Tuning a helical minibinder against CutC

The starting design is an 84-residue minibinder that lays two helices against its target, a PF03932 family CutC protein from Clostridiaceae. Every structure and every effect on binding described here is computed, not measured.

Target sequence: MNMLECIAETFEDAVAIEKGGGDRIELISSLKEGGLTPSYGLVKKVIEEVKIPVNIMLRPHAKSFVYSKEDLEIMKEDARVFHELGAKQVVLGILTPEGLPDLEALEYVLEDTNLLATFHRAIDVSADLLTSLKLLTSCRRVTHVLTSGGPGRAADHLPLLKVMVKESEDLTVIVGSGVQEENLLPIRKEIDFYLDNGNGRKSYDIHVGTGVRGGSSENPVSQEEVKKLAKLYRSL

Starting binder: SSDDNREIIEVLIRELENAYALLRRLKRRLARTRSRANRSGPGDDDDPGSSRSRIQRQLEAAIAVAEEHIFDLEEEIAEVRASA

Structure prediction before any mutation:
Amino acid sequence: MNMLECIAETFEDAVAIEKGGGDRIELISSLKEGGLTPSYGLVKKVIEEVKIPVNIMLRPHAKSFVYSKEDLEIMKEDARVFHELGAKQVVLGILTPEGLPDLEALEYVLEDTNLLATFHRAIDVSADLLTSLKLLTSCRRVTHVLTSGGPGRAADHLPLLKVMVKESEDLTVIVGSGVQEENLLPIRKEIDFYLDNGNGRKSYDIHVGTGVRGGSSENPVSQEEVKKLAKLYRSL
Amino acid sequence: SSDDNREIIEVLIRELENAYALLRRLKRRLARTRSRANRSGPGDDDDPGSSRSRIQRQLEAAIAVAEEHIFDLEEEIAEVRASA
């Protein structure tokens, strides 16, 4: 529970996250595009050599989250291949033309596997965040949702993030985008205070990208920045 | 605190407005999908695996979720206001 998830774009990133004390890896290619499906070779090497959980991005292109039949078939083949390599969870986001999570397409992509899914930040550009969240709680394959509570950064949307965490039921909210050392404590305190006054004990995860890369997607993951952030996160 | 309650109510009201707008869009799309089924004749509507049947089921499910969500939002807003 309460996991620190970090984005890895290379094998060296994945190792730095694990050695720095990160709890989970989101493995991608093309961080500048927000994350695309990583190569087979990268996935194979990371799964074989890294011991913490590794969740693999399934995102064939950055043009849209409303996917063609051909896109879905590509995602399904990638899911099958990653499942055979030993992946247990993938990261994806599929919207209907109406802008809601497309649960039938999601289940189609995963149907020949036992993969679980994180629904990624496609929810942040959905037609309605709380309706989308409610739809996702009805899908047994989806265990996590990555959200900033709207377009942009998590710190800009704390009121809606509080509601999303409270309303998430068995779904784990991963709070992400723009999370870094300077705002981690304020974010945690704001959400935890709201949850304690409501029902207490609802947990959520934290997701970081550039916050452990010296503030730039151009930089590799810094093991020391992961260590510092992990220590700070666990002190809460 | 009353400041936290105000922020939450404002967020819930914006979400309620978005949910009503979404519900109207879904209902319009469902009506269009049903109109096409009437013009296409028998066969397509009898096949539960057809593309049109799948779209109708998706829209109906989304409408039901949106309606339930709207009801829950209106109750939550009323509860937060009453607790002030």

The binder's first helix runs from target Val163 and Tyr194, past Leu130, to a loop bearing Glu98 and Leu100. Its second helix lies along target Leu130, Thr131, Lys134 and Leu135. Each mutant is compared with its parent, the best design so far, and all substitutions are in the binder.

What does His69Tyr do? The histidine, in the second helix, rests on target Leu130 and Thr131.

Result: The mutant scores below the parent. Tyrosine keeps Leu130 but trades Thr131 for Lys134, perhaps because its larger ring cannot settle in the same place.

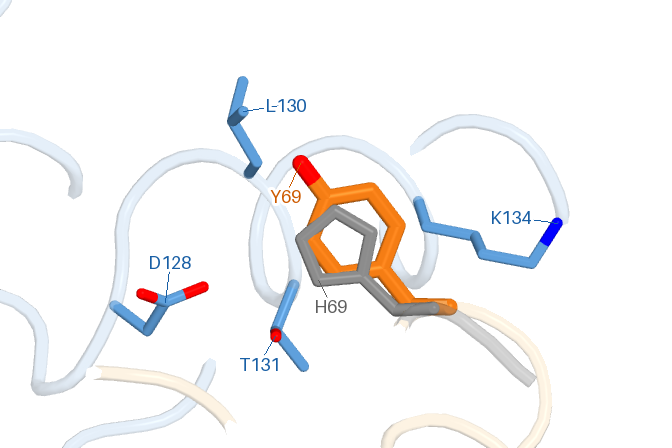
His69Tyr near target Leu130, Thr131 and Lys134, with the old side chain gray, the new one orange and target residues blue. Throughout, dashed lines are the polar contacts of just the one model drawn; the text follows the consensus of the predictions, so the two can differ.

How do Ala19Glu, Arg54Val and Ala62Arg fare together? Ala19 grazes target Asp128, Arg54 lies against Glu104, and Ala62 just reaches Leu100.

Result: This is a far poorer predicted binder, and it cannot be placed reliably on the target. Glutamate may repel Asp128, or arginine may crowd the Leu100 loop, but no single substitution can be blamed.

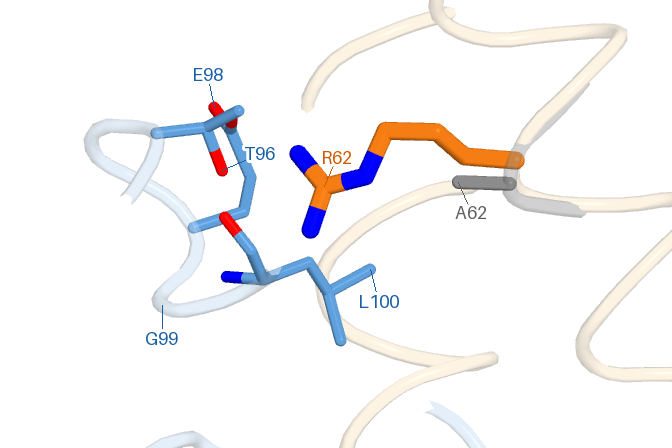
Ala62Arg laid onto the parent's pose, near target Thr96, Glu98 and Leu100.

What about Glu15Thr? This first-helix glutamate touches target Leu130 and sits near the similarly charged Asp128.

Result: The score is about level with the parent's, and the parent stays. Threonine still touches Leu130, so removing the negative charge is evidently not enough for a gain.

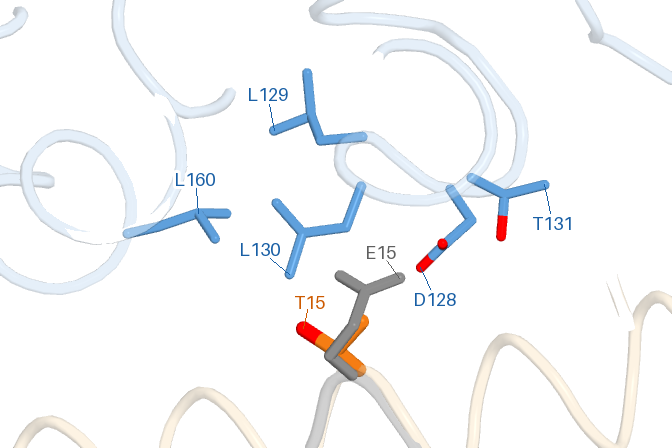
Glu15Thr near target Asp128 and Leu130.

Does Leu73Ile matter? The leucine, in the second helix, only brushes target Leu130.

Result: Little change in binding is expected. Isoleucine makes no lasting contact, suggesting that the original touch contributes little.

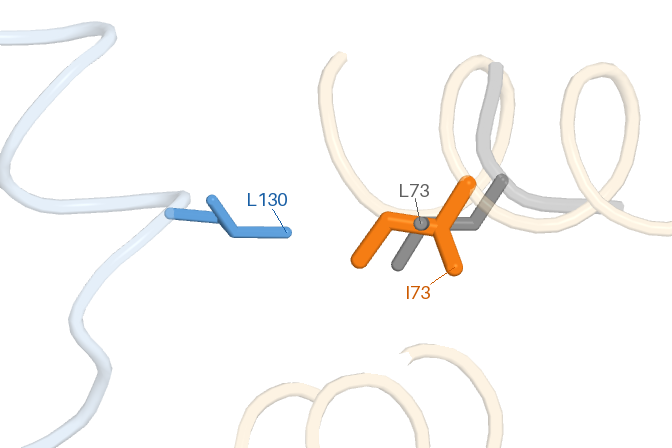
Leu73Ile beside target Leu130.

What happens with Ala19Thr? The small first-helix alanine is at the edge of contact with target Asp128.

Result: The mutant scores above the parent and replaces it. Threonine hydrogen-bonds to Asp128, while binder Asn18 gains a hydrogen bond to the backbone of target Ala127, and binder Leu22 meets Asp128. A short side chain with a hydroxyl seems well matched to the nearby carboxylate.

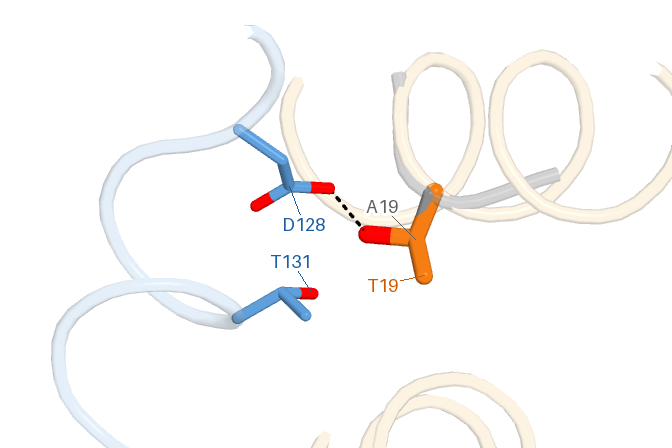
Ala19Thr near target Asp128 and Thr131.

How does Glu15Asp compare? In the new parent, the glutamate lies against target Leu130 and Leu160, still close to Asp128.

Result: It is a better predicted binder, and Asp15 is carried forward. The like charges remain close, but aspartate hydrogen-bonds to the Leu130 backbone, and binder Thr19 gains a bond to target Thr131. The shorter side chain probably fits this spot more closely, outweighing the loss of Asn18's hydrogen bond, Leu22's contact with Asp128 and the salt bridge from binder Glu68 to target Lys134.

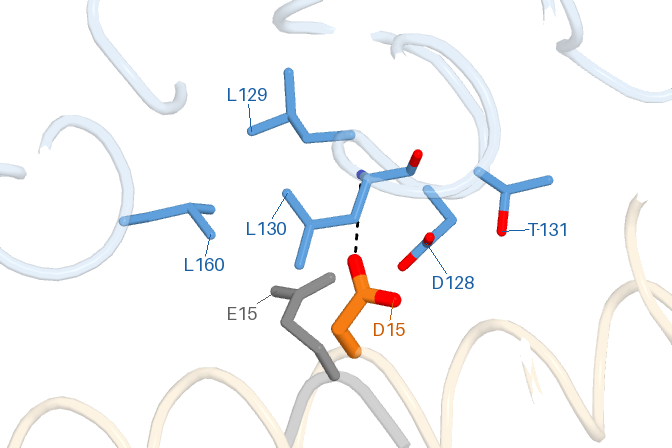
Glu15Asp near target Asp128, Leu130, Thr131 and Leu160.

What follows from Ile8Thr? Early in the first helix, the isoleucine nestles among target Pro159, Lys162, Val163 and Tyr194.

Result: The substitution is expected to hurt. Threonine retains only Tyr194, and binder Asp15 and Thr19 lose their hydrogen bonds to the target. A smaller, polar residue probably covers this largely hydrophobic patch poorly, loosening the helix farther along.

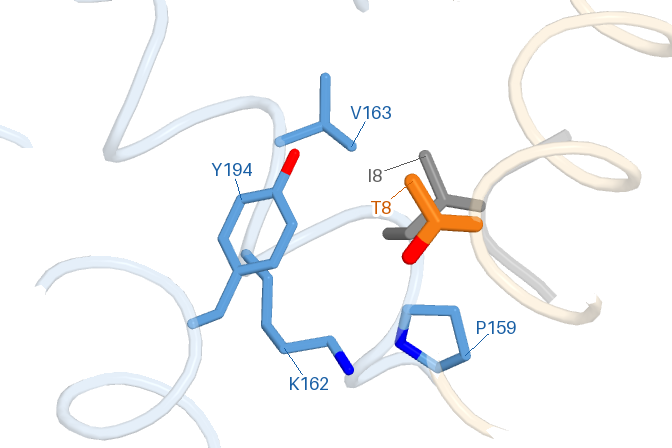
Ile8Thr among target Pro159, Lys162, Val163 and Tyr194.

And Leu12Tyr, a turn along the helix? The leucine leans on target Val163.

Result: Mutant and parent score alike, so leucine stays. Tyrosine keeps Val163, reaches Leu130 and hydrogen-bonds to Glu167, while binder Ile8 slips off target Pro159. The gains and the loss may cancel.

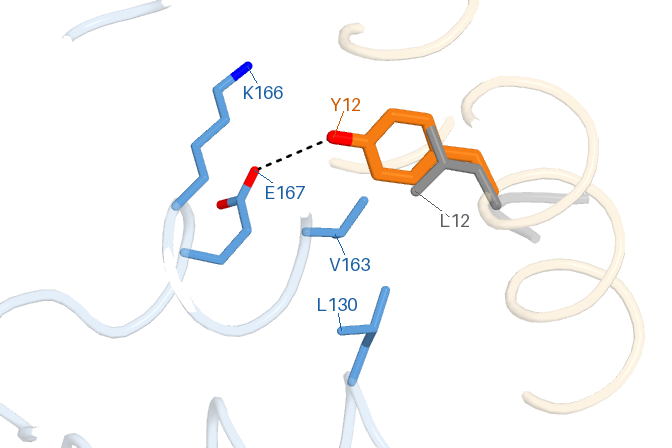
Leu12Tyr near target Leu130, Val163 and Glu167.

What does Ile8Gln do? It replaces the same isoleucine that contacts target Pro159, Lys162, Val163 and Tyr194.

Result: The mutant scores far below the parent. Glutamine touches Pro159 and hydrogen-bonds to its backbone but abandons the rest of the patch. Binder Asp4 loses its salt bridge to target Lys162, and the bonds from Asp15 to Leu130 and Thr19 to Asp128 also go. With threonine hurting too, this site appears to need hydrophobic bulk.

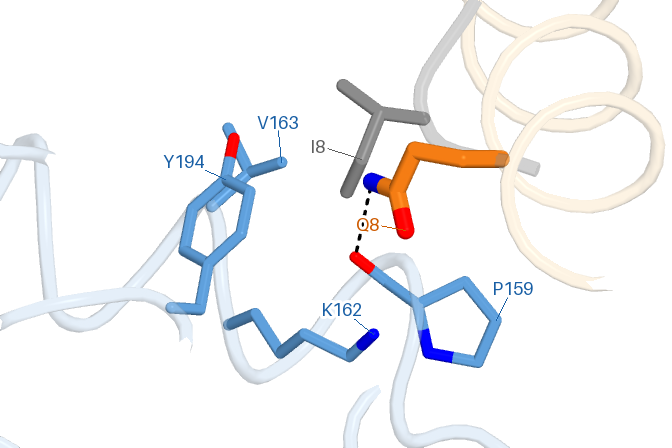
Ile8Gln among target Pro159, Lys162, Val163 and Tyr194.

How does Val65Phe fare? The second-helix valine sits against target Lys134 and Leu135.

Result: Phenylalanine makes a poorer predicted binder. It adds contact with Thr131, to which binder His69 now hydrogen-bonds. However, in the first helix, Leu12 leaves target Val163, Leu22 leaves Thr131, and Thr19 loses its bond to Asp128. The ring may act as a wedge that lifts that helix.

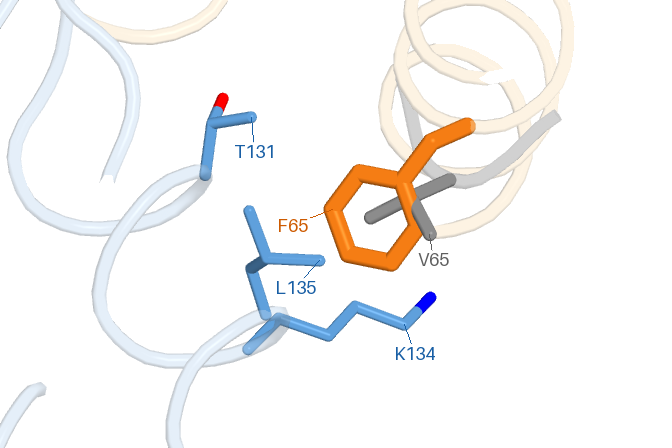
Val65Phe against target Thr131, Lys134 and Leu135.

What comes of combining Ala21Gly, His69Gln and Glu76Leu? Ala21 has no regular target partner, His69 rests on target Leu130 and Thr131, and Glu76 lies near the negatively charged target Glu167.

Result: The combination is expected to help, and it becomes the parent. Gly21 stays off the target, Gln69 adds Lys134 to the histidine's contacts, and Leu76 settles against Glu167. Binder Asn18 regains its bond to Ala127, and the Thr19 backbone bonds to Asp128. The bonds from Asp15 to Leu130 and Thr19 to Thr131 disappear, as does binder Leu26's contact with target Leu100. Glutamine's flexibility and relief of repulsion at position 76 are both plausible causes, but neither is isolated.

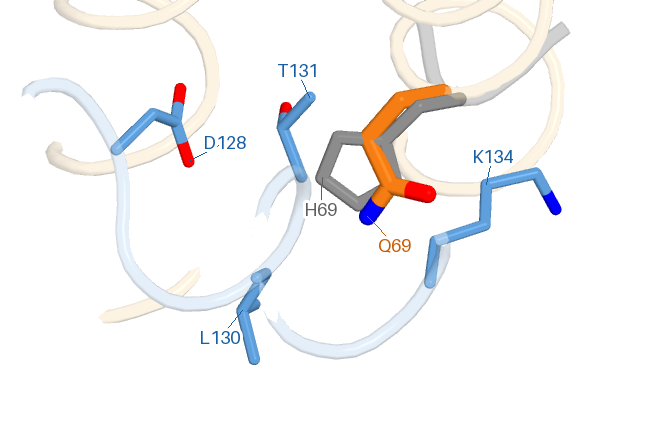
His69Gln near target Leu130, Thr131 and Lys134.

What about Ser35Ala, Arg36Glu and Gln58Phe together? Ser35 and Arg36 make no sustained target contact, and Gln58 now only skims target Thr96, Asp102 and Glu104.

Result: Predicted binding is essentially unchanged, and the parent is kept. Ala35 and Glu36 remain clear of the target, while Phe58 lies on Thr96, Glu98 and Leu100. Binder Leu26 regains Leu100, and Glu68 stops packing against Lys134. The extra contact with the loop brings no net gain in this combination.

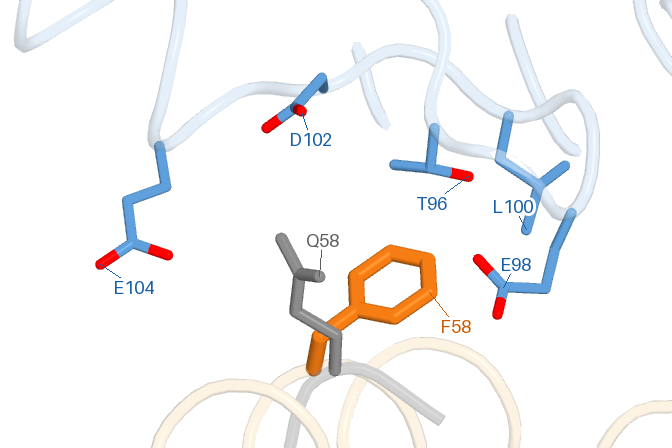
Gln58Phe near target Thr96, Glu98, Leu100, Asp102 and Glu104.

How do Ser1Tyr, Leu59Tyr and Gln69His compare with the parent? Ser1 grazes target Phe193, Leu59 touches Glu98, and Gln69 spans Leu130, Thr131 and Lys134.

Result: The mutant scores below the parent. Tyr1 lies against Phe193 and Tyr59 hydrogen-bonds to Glu98, but His69 misses Lys134. The hydrogen bonds of Asn18 and the Thr19 backbone give way to the earlier ones from Asp15 and Thr19. This is consistent with a preference for glutamine at position 69, though either tyrosine could be responsible.

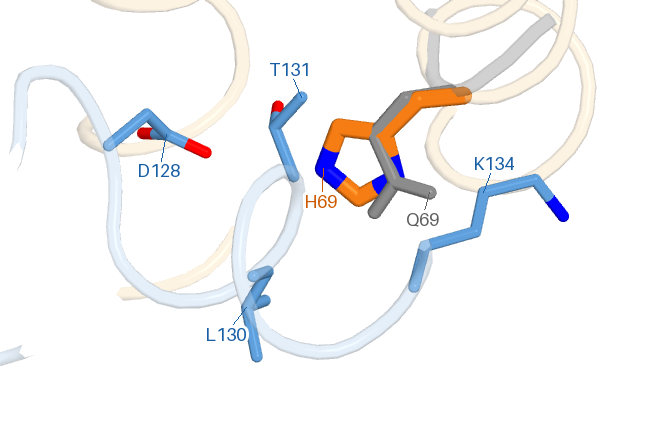
Gln69His near target Leu130, Thr131 and Lys134.

What is the effect of Leu73Asn? The leucine is still only in glancing contact with target Leu130.

Result: It is expected neither to help nor to hurt, and is not kept. Asparagine also just brushes Leu130. Binder Asn18 and the Thr19 backbone lose their hydrogen bonds, and Leu76 leaves target Glu167, so the contacts do not explain the level outcome.

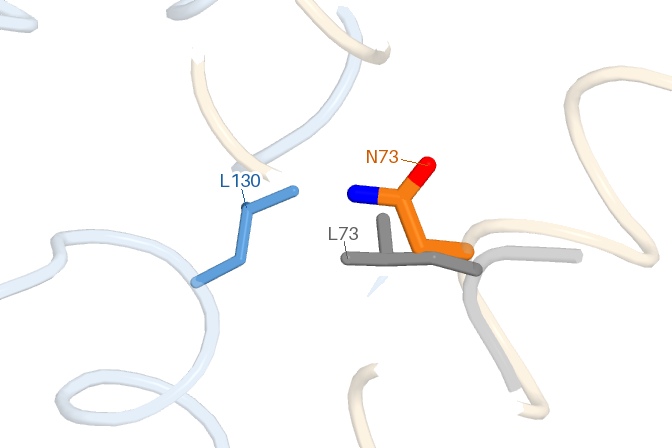
Leu73Asn beside target Leu130.

And Arg54His? In this parent, the second-helix arginine scarcely reaches target Glu104.

Result: The mutant scores about the same as the parent, which stays. Histidine is equally marginal, suggesting that the arginine's charge contributes little from here.

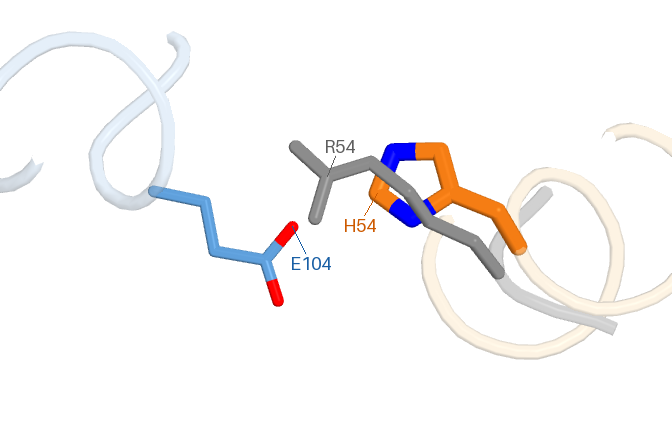
Arg54His beside target Glu104.

The best design overall carries Glu15Asp, Ala19Thr, Ala21Gly, His69Gln and Glu76Leu. It is a far better predicted binder than the start, with a confidently modelled interface.

Final binder: SSDDNREIIEVLIRDLENTYGLLRRLKRRLARTRSRANRSGPGDDDDPGSSRSRIQRQLEAAIAVAEEQIFDLEELIAEVRASA

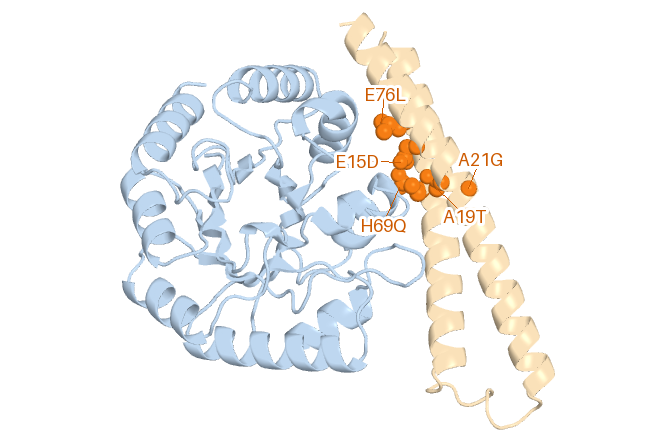
The final complex, with the target pale blue, the binder pale orange and side chains that differ from the start as orange spheres.

What does this target want from a binder? In the first helix, the predictions favor a hydrophobic anchor, Ile8, on the target patch formed by Pro159, Lys162, Val163 and Tyr194, supported by Val11 and Leu12. They favor short polar residues around target Asp128 and Leu130: aspartate at binder position 15 and a hydrogen-bonding threonine at 19.

In the second helix, they favor a compact Val65 against target Leu135 and, with less certainty because they arrive together with Gly21, flexible Gln69 across Leu130, Thr131 and Lys134 and uncharged Leu76 beside Glu167. The final model also has salt bridges from binder Asp4 to target Lys162, Arg29 to Glu98, and Glu68 and Asp72 to Lys134, though none of these binder residues is varied.

The predictions argue against polar residues at binder position 8, phenylalanine at 65 and tyrosine at 69, while positions 54 and 73 seem to offer little. An added contact is worth judging by what happens to the rest of the interface.